Designing a minibinder for a helix-turn-helix protein

A methionine sits in the middle of this site, on a helix it shares with phenylalanines and a tyrosine, between a lysine at one end and an aspartate just past the other. The target is a helix-turn-helix domain-containing protein from Chitinophagaceae, and the 86-residue binder meets it mainly with two helices. All structures and binding outcomes here are computed, with no experiment behind them.

Target: MVAADNIVVDFKEAFYGFMHAAVDDARLGPLHISLYAAILHFYSAQEEQGPLSVFGKHLMQYAKISSNNTYHRVIQELHRYGYIHYLPSYNPVLGSLVYLLKIQHT

Starting binder: KKMKKYSKEEIEELKEEFRRAFREIRRKLKRKYPDASNEEIDARMRHLAIAMLALINLLAGEEDEDADEEFEELLAEFEEEDEEEQ

Co-folded model of the target and the binder:
Amino acid sequence: MVAADNIVVDFKEAFYGFMHAAVDDARLGPLHISLYAAILHFYSAQEEQGPLSVFGKHLMQYAKISSNNTYHRVIQELHRYGYIHYLPSYNPVLGSLVYLLKIQHT
Amino acid sequence: KKMKKYSKEEIEELKEEFRRAFREIRRKLKRKYPDASNEEIDARMRHLAIAMLALINLLAGEEDEDADEEFEELLAEFEEEDEEEQ
């Protein structure tokens, strides 16, 4: 469980925080940007409070990522770089969980 | 089934805030890279800005709007602002 004080719940805070951080983050490529935008889209559509609950195929469809291997690499990199906390689901009835994090800069 | 919907006013507010954030980031990049041309700075922002504009358009129900074209219009506004500051 990620600490609650590191979670961003406000859409605008996440949206603009990402703009400021990603523009100068050499680790991020076009697919990371597209996938984070997909996460923001589904987050804004989800009315329930808490982390985003979403199936990977829906994120892939929005981000135009056709390869499962590419998707898993990119979403895990977003997790590793501190943009999200990603909890994959192995239950086909449940979606994966994605927490939006306060982004740290070096 | 409940989905958060953005009002027309909320969308206009988001677009206004986007424009301000984009301008602020552009100025920050110019300070960080003083030897870079305006074209190099704007190219650095291009993919991110287009992706975020496309997201705003989708939230507004305007997914047919061309985010590439919106980005170019924004650059034209900033080019006019740069000239006025001289």
């Amino acid at each position: 469980m990620v600490a609650a004080d590191n979670i961003v719940v406000d859409f605008k805070e996440a949206f603009y925080g990402f703009m400021h951080a990603a523009v100068d983050d050499a680790r991020l490529g076009p697919l990371h940007i597209s996938l984070y935008a997909a996460i923001l889209h589904f987050y804004s559509a989800q009315e329930e409070q808490g982390p985003l609950s979403v199936f990977g195929k829906h994120l892939m469809q929005y981000a135009k990522i056709s390869s499962n291997n590419t998707y898993h690499r990119v979403i895990q990199e977003l997790h590793r770089y501190g943009y999200i906390h990603y909890l994959p689901s192995y239950n086909p009835v449940l979606g994966s969980l994605v927490y939006l994090l306060k982004i740290q800069h070096t | 089934k409940k989905m958060k919907k953005y009002s027309k006013e909320e969308i206009e507010e988001l677009k206004e805030e986007f424009r301000r954030a984009f301008r602020e980031i552009r100025r920050k990049l110019k300070r960080k890279y003083p030897d870079a041309s305006n074209e190099e700075i704007d190219a650095r922002m291009r993919h991110l800005a287009i992706a975020m504009l496309a997201l705003i358009n989708l939230l507004a129900g305007e997914e047919d709007e061309d985010a590439d074209e919106e980005f170019e219009e924004l650059l034209a506004e900033f080019e006019e602002e740069d000239e006025e500051e001289q």

Every mutation is in the binder, and each round starts from, and is compared with, the best design so far.

1. How does Phe22Met with Arg31Lys compare with the starting design? It is predicted to outperform it, and both mutations are kept. In the first helix, Phe22 only grazes the target's Met19, whereas the flexible methionine settles against it. Position 31 makes no lasting contact either way, so the new packing is the likelier cause, though neither mutation is tested alone.

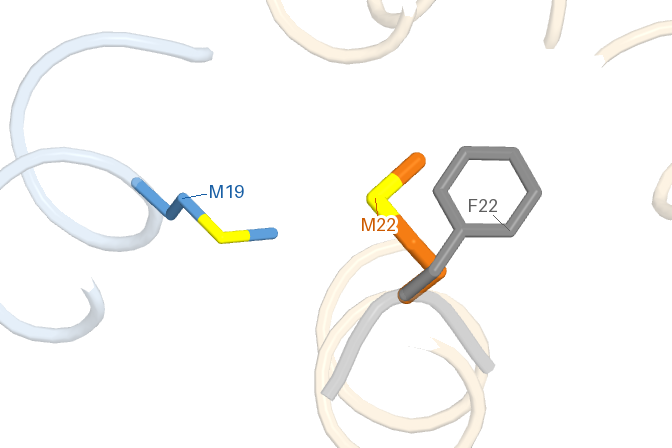
Phe22Met beside the target's Met19, with the old side chain gray, the new one orange and target residues blue. In every panel, a dashed line is a polar contact in that particular model; the text follows the consensus of the predictions, so the two can differ.

2. Does Leu29Met with Leu55Gly make a poorer binder? Yes, far poorer, by prediction. Leu29 in the first helix rests against the target's Asp24, and Leu55 in the second against its Phe15, Leu40 and His41. The variant cannot be placed reliably. Glycine removes a hydrophobic side chain and can loosen a helix, but either mutation could be responsible.

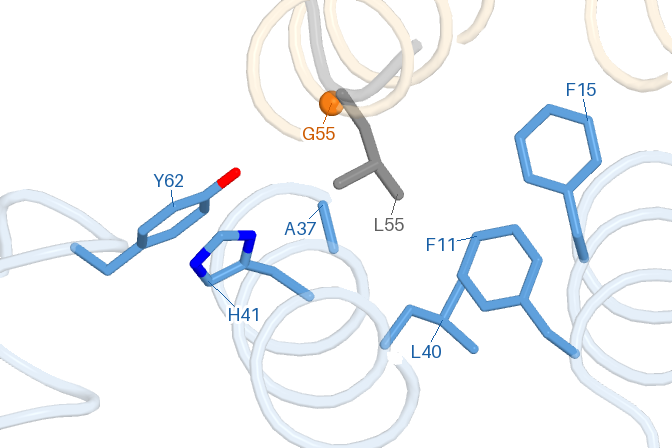
Leu55Gly with the target's Phe15, Leu40 and His41.

3. What is the verdict on Tyr33Ile with Leu55Phe? Unfavorable: much weaker predicted binding, with no dependable placement. Isoleucine cannot supply the hydrogen bond that the loop residue Tyr33 gives the target's Asp24, and phenylalanine may crowd the space Leu55 fills. Their shares cannot be separated.

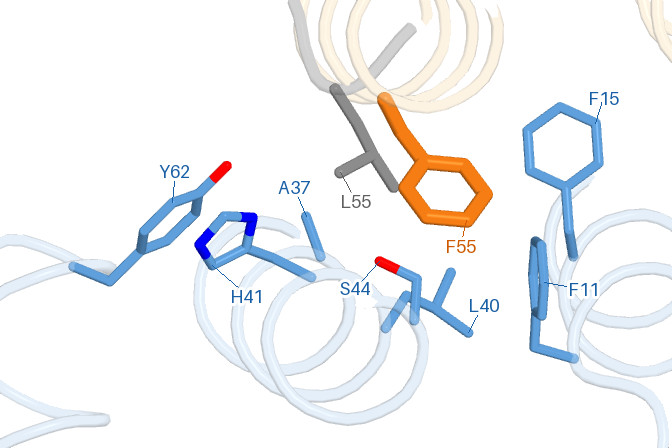
Leu55Phe among the target's Phe15, Leu40 and His41.

4. Is Lys2Met likely to harm binding? No, it is likely neutral, and Lys2 stays. Either side chain in this opening loop merely brushes the target's Ala45, so there seems little to gain or lose.

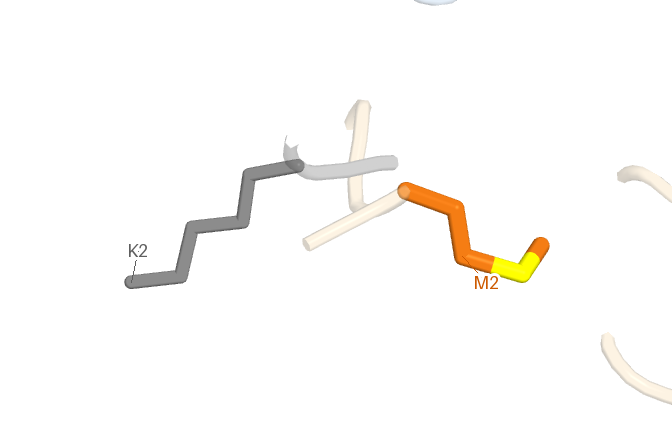
Lys2Met, with no target residue close enough to be drawn.

5. Which way does Leu48Lys shift affinity? Sharply downward, in the prediction. Leu48, in the second helix, nestles among the target's Phe18, Met19, Ala22, Val23 and Ile33. With lysine no convincing complex emerges, probably because burying a charge among these nonpolar residues is costly.

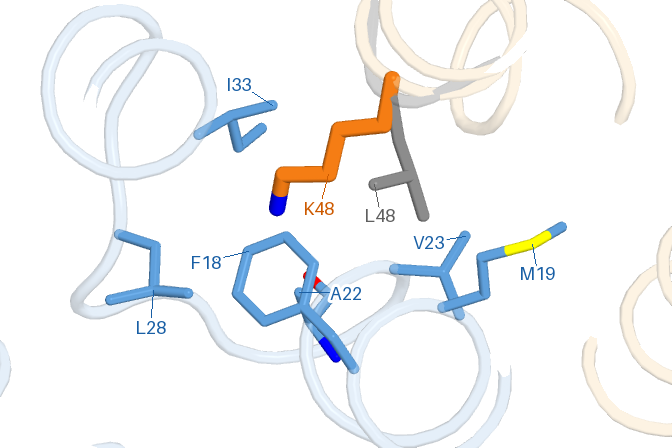
Leu48Lys, laid onto the earlier design's pose, with the target's Phe18, Met19, Val23 and Ile33.

6. How does Leu14Val with Leu29Ile compare with the best design so far? It is predicted to fall far short. Leu14 lies against the target's Tyr16, with a backbone hydrogen bond too, and Leu29 touches its Asp24. The variant's position is uncertain. Both replacements branch close to the backbone, which may suit the first helix poorly even though they remain hydrophobic.

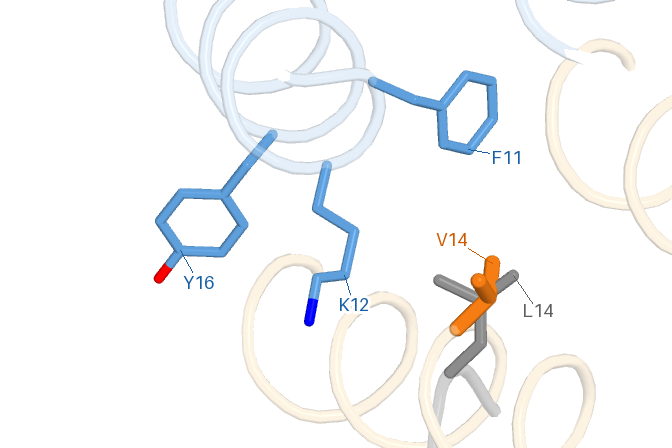
Leu14Val near the target's Phe11, Lys12 and Tyr16.

7. Does Glu17Asp with Phe18Leu make a poorer binder? Yes, the predicted loss is large. Glu17 lies along the target's Lys12 and Tyr16 and forms a salt bridge with the lysine, while the shorter aspartate hardly reaches either. Leu18 keeps its contacts with the target's Phe15 and Met19 but loses a backbone hydrogen bond to Tyr16. Leu29 and Tyr33 also stop packing against the target's Asp24. Smaller side chains may cover this helix less well, though we cannot say which matters more.

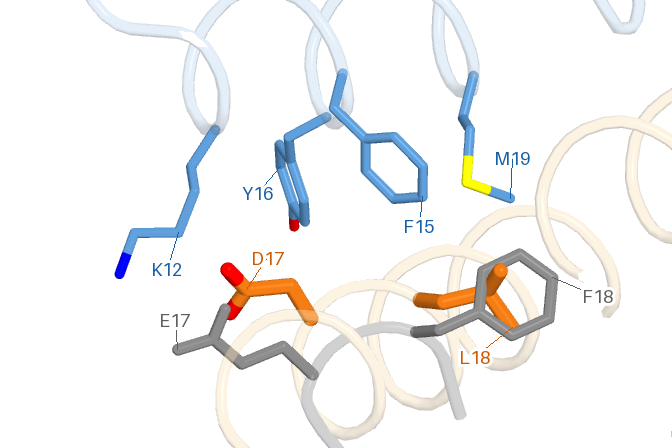
Phe18Leu and Glu17Asp facing the target's Lys12, Phe15, Tyr16 and Met19.

8. What is the verdict on Glu13Asp? Indifferent: no real change in predicted binding, so Glu13 stays. In the best design so far, this first-helix glutamate only skims the target's Lys12, and aspartate makes no lasting contact. The same shortening as at position 17 here has little contact to remove.

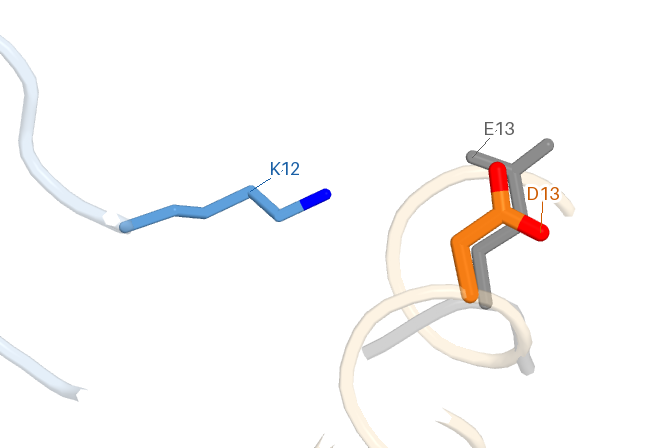
Glu13Asp near the target's Lys12.

9. Is Leu29His likely to harm binding? Yes, likely severely. Histidine replaces leucine's packing against the target's Asp24 with a hydrogen bond to it, and touches its Val23. But the binder's Lys32 loses its salt bridge to that aspartate, Tyr33 loses its hydrogen bond, and Ala21 leaves the target's Tyr16. The new bond seems to displace a better arrangement. This sensitivity also cautions against blaming positions 55 and 14 for rounds 2 and 6, where Leu29 changes too.

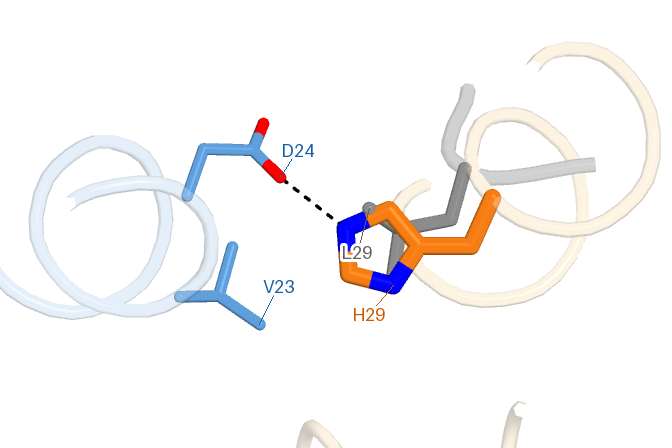
Leu29His beside the target's Val23 and Asp24.

10. Which way does Leu48Trp with Ala51Ile shift affinity? Predicted affinity drops steeply, and the binder finds no reliable position. Leu48 already occupies the hydrophobic patch, and Ala51, one turn along, just reaches the target's Ile33. Enlarging both may overfill the space.

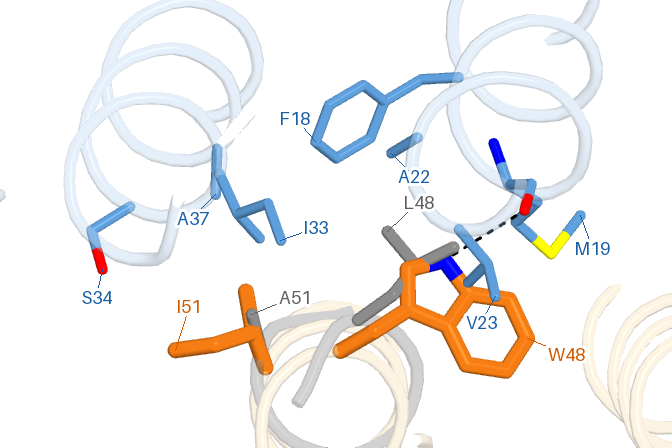
Leu48Trp and Ala51Ile facing the target's Phe18, Met19, Ile33 and Ala37.

11. How does Leu48Arg with Leu58Ala compare with the best design so far? It is predicted to fall well short. Arginine hydrogen-bonds to the backbone of the target's Ala22 and still touches its Val23 and Ile33, but abandons its Phe18 and Met19. Late in the second helix, alanine scarcely reaches the target's His41 and Tyr62, which Leu58 covers. Lys32 and Tyr33 also lose their bonds to the target's Asp24. Round 5 makes the charge at 48 a suspect, without clearing the alanine.

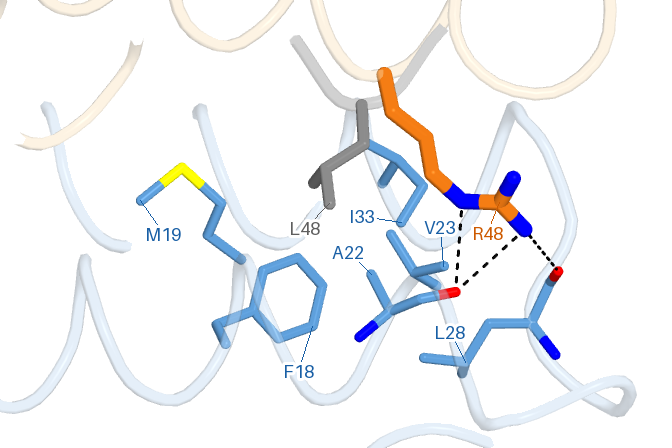
Leu48Arg with the target's Phe18, Met19, Ala22, Val23 and Ile33.

12. Does Met52Val with Leu59Gln make a poorer binder? Yes, it is expected to be far poorer. In the second helix, Met52 spans the target's Phe15, Phe18 and Met19, and the shorter valine misses Phe18. Gln59 keeps leucine's contact with the target's Phe11 and adds a hydrogen bond to its Ser44. The binder shifts, however, and its own Phe18 leaves the target's Phe15 and Met19. Lost hydrophobic contact plausibly outweighs the added bond.

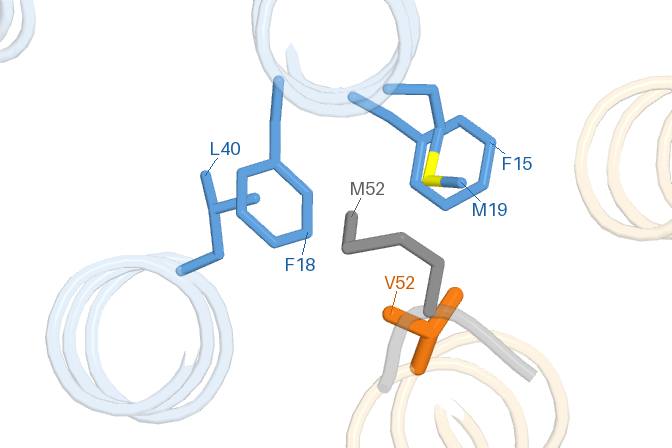
Met52Val facing the target's Phe15, Phe18 and Met19.

13. What is the verdict on Leu48Phe with Met52Phe? Indifferent: predicted binding is about the same, and the pair is not kept. The binder shifts, bringing Phe48 against the target's Pro30, Ile33 and Ser34. Phe52 keeps methionine's partners and adds the target's Ile33, Ala37 and Leu40. Meanwhile the binder's Phe18, Ala21 and Met22 give up contacts, so gains and losses may cancel. Larger nonpolar residues can be accommodated here, at least as this pair.

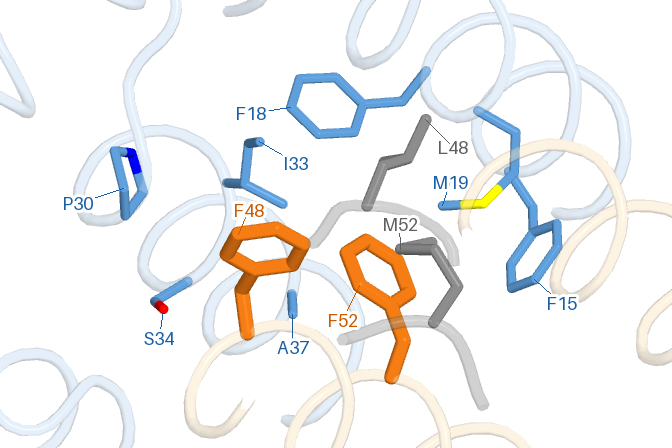
Met52Phe and Leu48Phe with the target's Phe15, Phe18, Met19, Pro30 and Ile33.

14. Is Met3Lys likely to harm binding? No, it is likely neutral, and Met3 stays. Methionine makes only glancing contact with the target's His41 and Ala45, and lysine has no regular partner. The opening loop again appears tolerant.

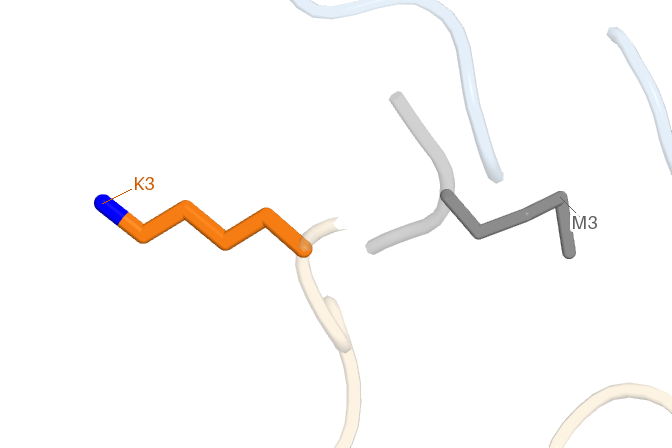
Met3Lys, with the old binder laid onto the new pose and no target residue close enough to be drawn.

15. Which way does Glu17Leu shift affinity? Upward, in the prediction, and the mutation is kept. Leucine gives up the salt bridge to the target's Lys12 but still lies against that residue and Tyr16. A nonpolar side chain probably suits the lysine's carbon chain and the tyrosine ring better than a charge does. Elsewhere, Lys2 meets the target's Glu47, Leu14 meets its Phe15, and Glu24 hydrogen-bonds to its His20. The last two also appear in poorer variants, so neither explains the gain alone.

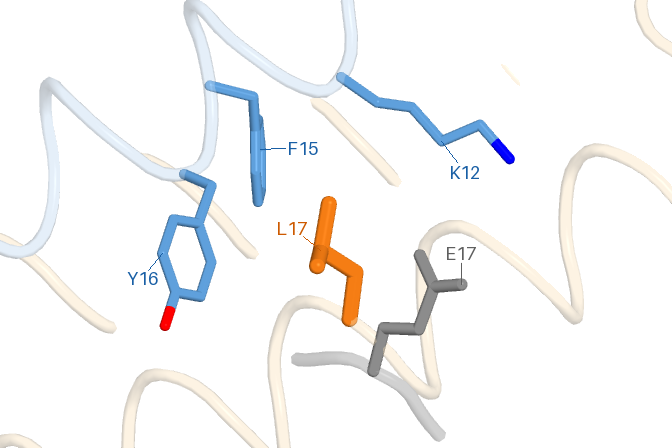
Glu17Leu with the target's Lys12, Phe15 and Tyr16.

16. How does Leu58Lys compare with the best design so far? It is predicted to match it closely, and Leu58 stays. Lysine lies against the target's His41 and Tyr62 just as leucine does. Unlike at position 48, its carbon chain can presumably make the contact while the charge stays in water.

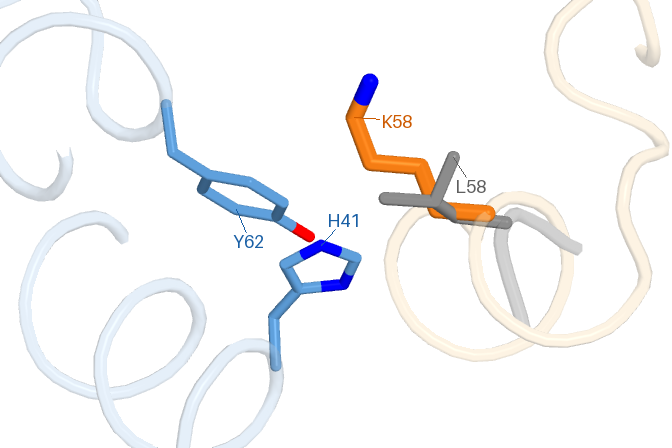
Leu58Lys beside the target's His41 and Tyr62.

The best design overall comes from round 15 and carries Phe22Met, Arg31Lys and Glu17Leu. It is predicted to bind far better than the start, with a confidently modelled interface.

Final binder: KKMKKYSKEEIEELKELFRRAMREIRRKLKKKYPDASNEEIDARMRHLAIAMLALINLLAGEEDEDADEEFEELLAEFEEEDEEEQ

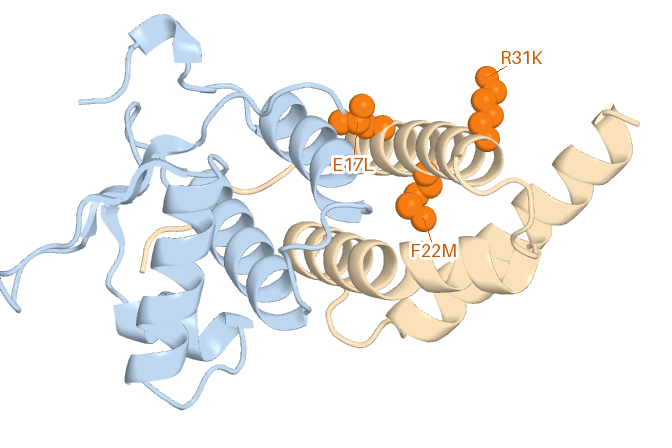
The final complex, with the target pale blue, the binder pale orange and the side chains that differ from the start as orange spheres.

What, then, does this target want? The predictions favor broad nonpolar cover over its Phe15, Phe18, Met19 and Val23, supplied by the binder's Phe18, Met22, Ile25, Leu48 and Met52. Leu55 and Leu59 extend that cover toward the target's Leu40 and Phe11, although neither is tested alone. At position 17 they favor leucine over a salt-bridging glutamate. Around the target's Asp24, they favor keeping Leu29 beside the polar partners Lys32, Tyr33 and Arg44.

Binder positions 2, 3, 13 and 58 tolerate the substitutions tried. The predictions argue against positive charge at 48 and histidine at 29. Less firmly, since those mutations come in pairs, they argue against shrinking the central hydrophobic residues or combining tryptophan at 48 with isoleucine at 51. A new hydrogen bond appears to be a poor trade when it disturbs the contacts around it.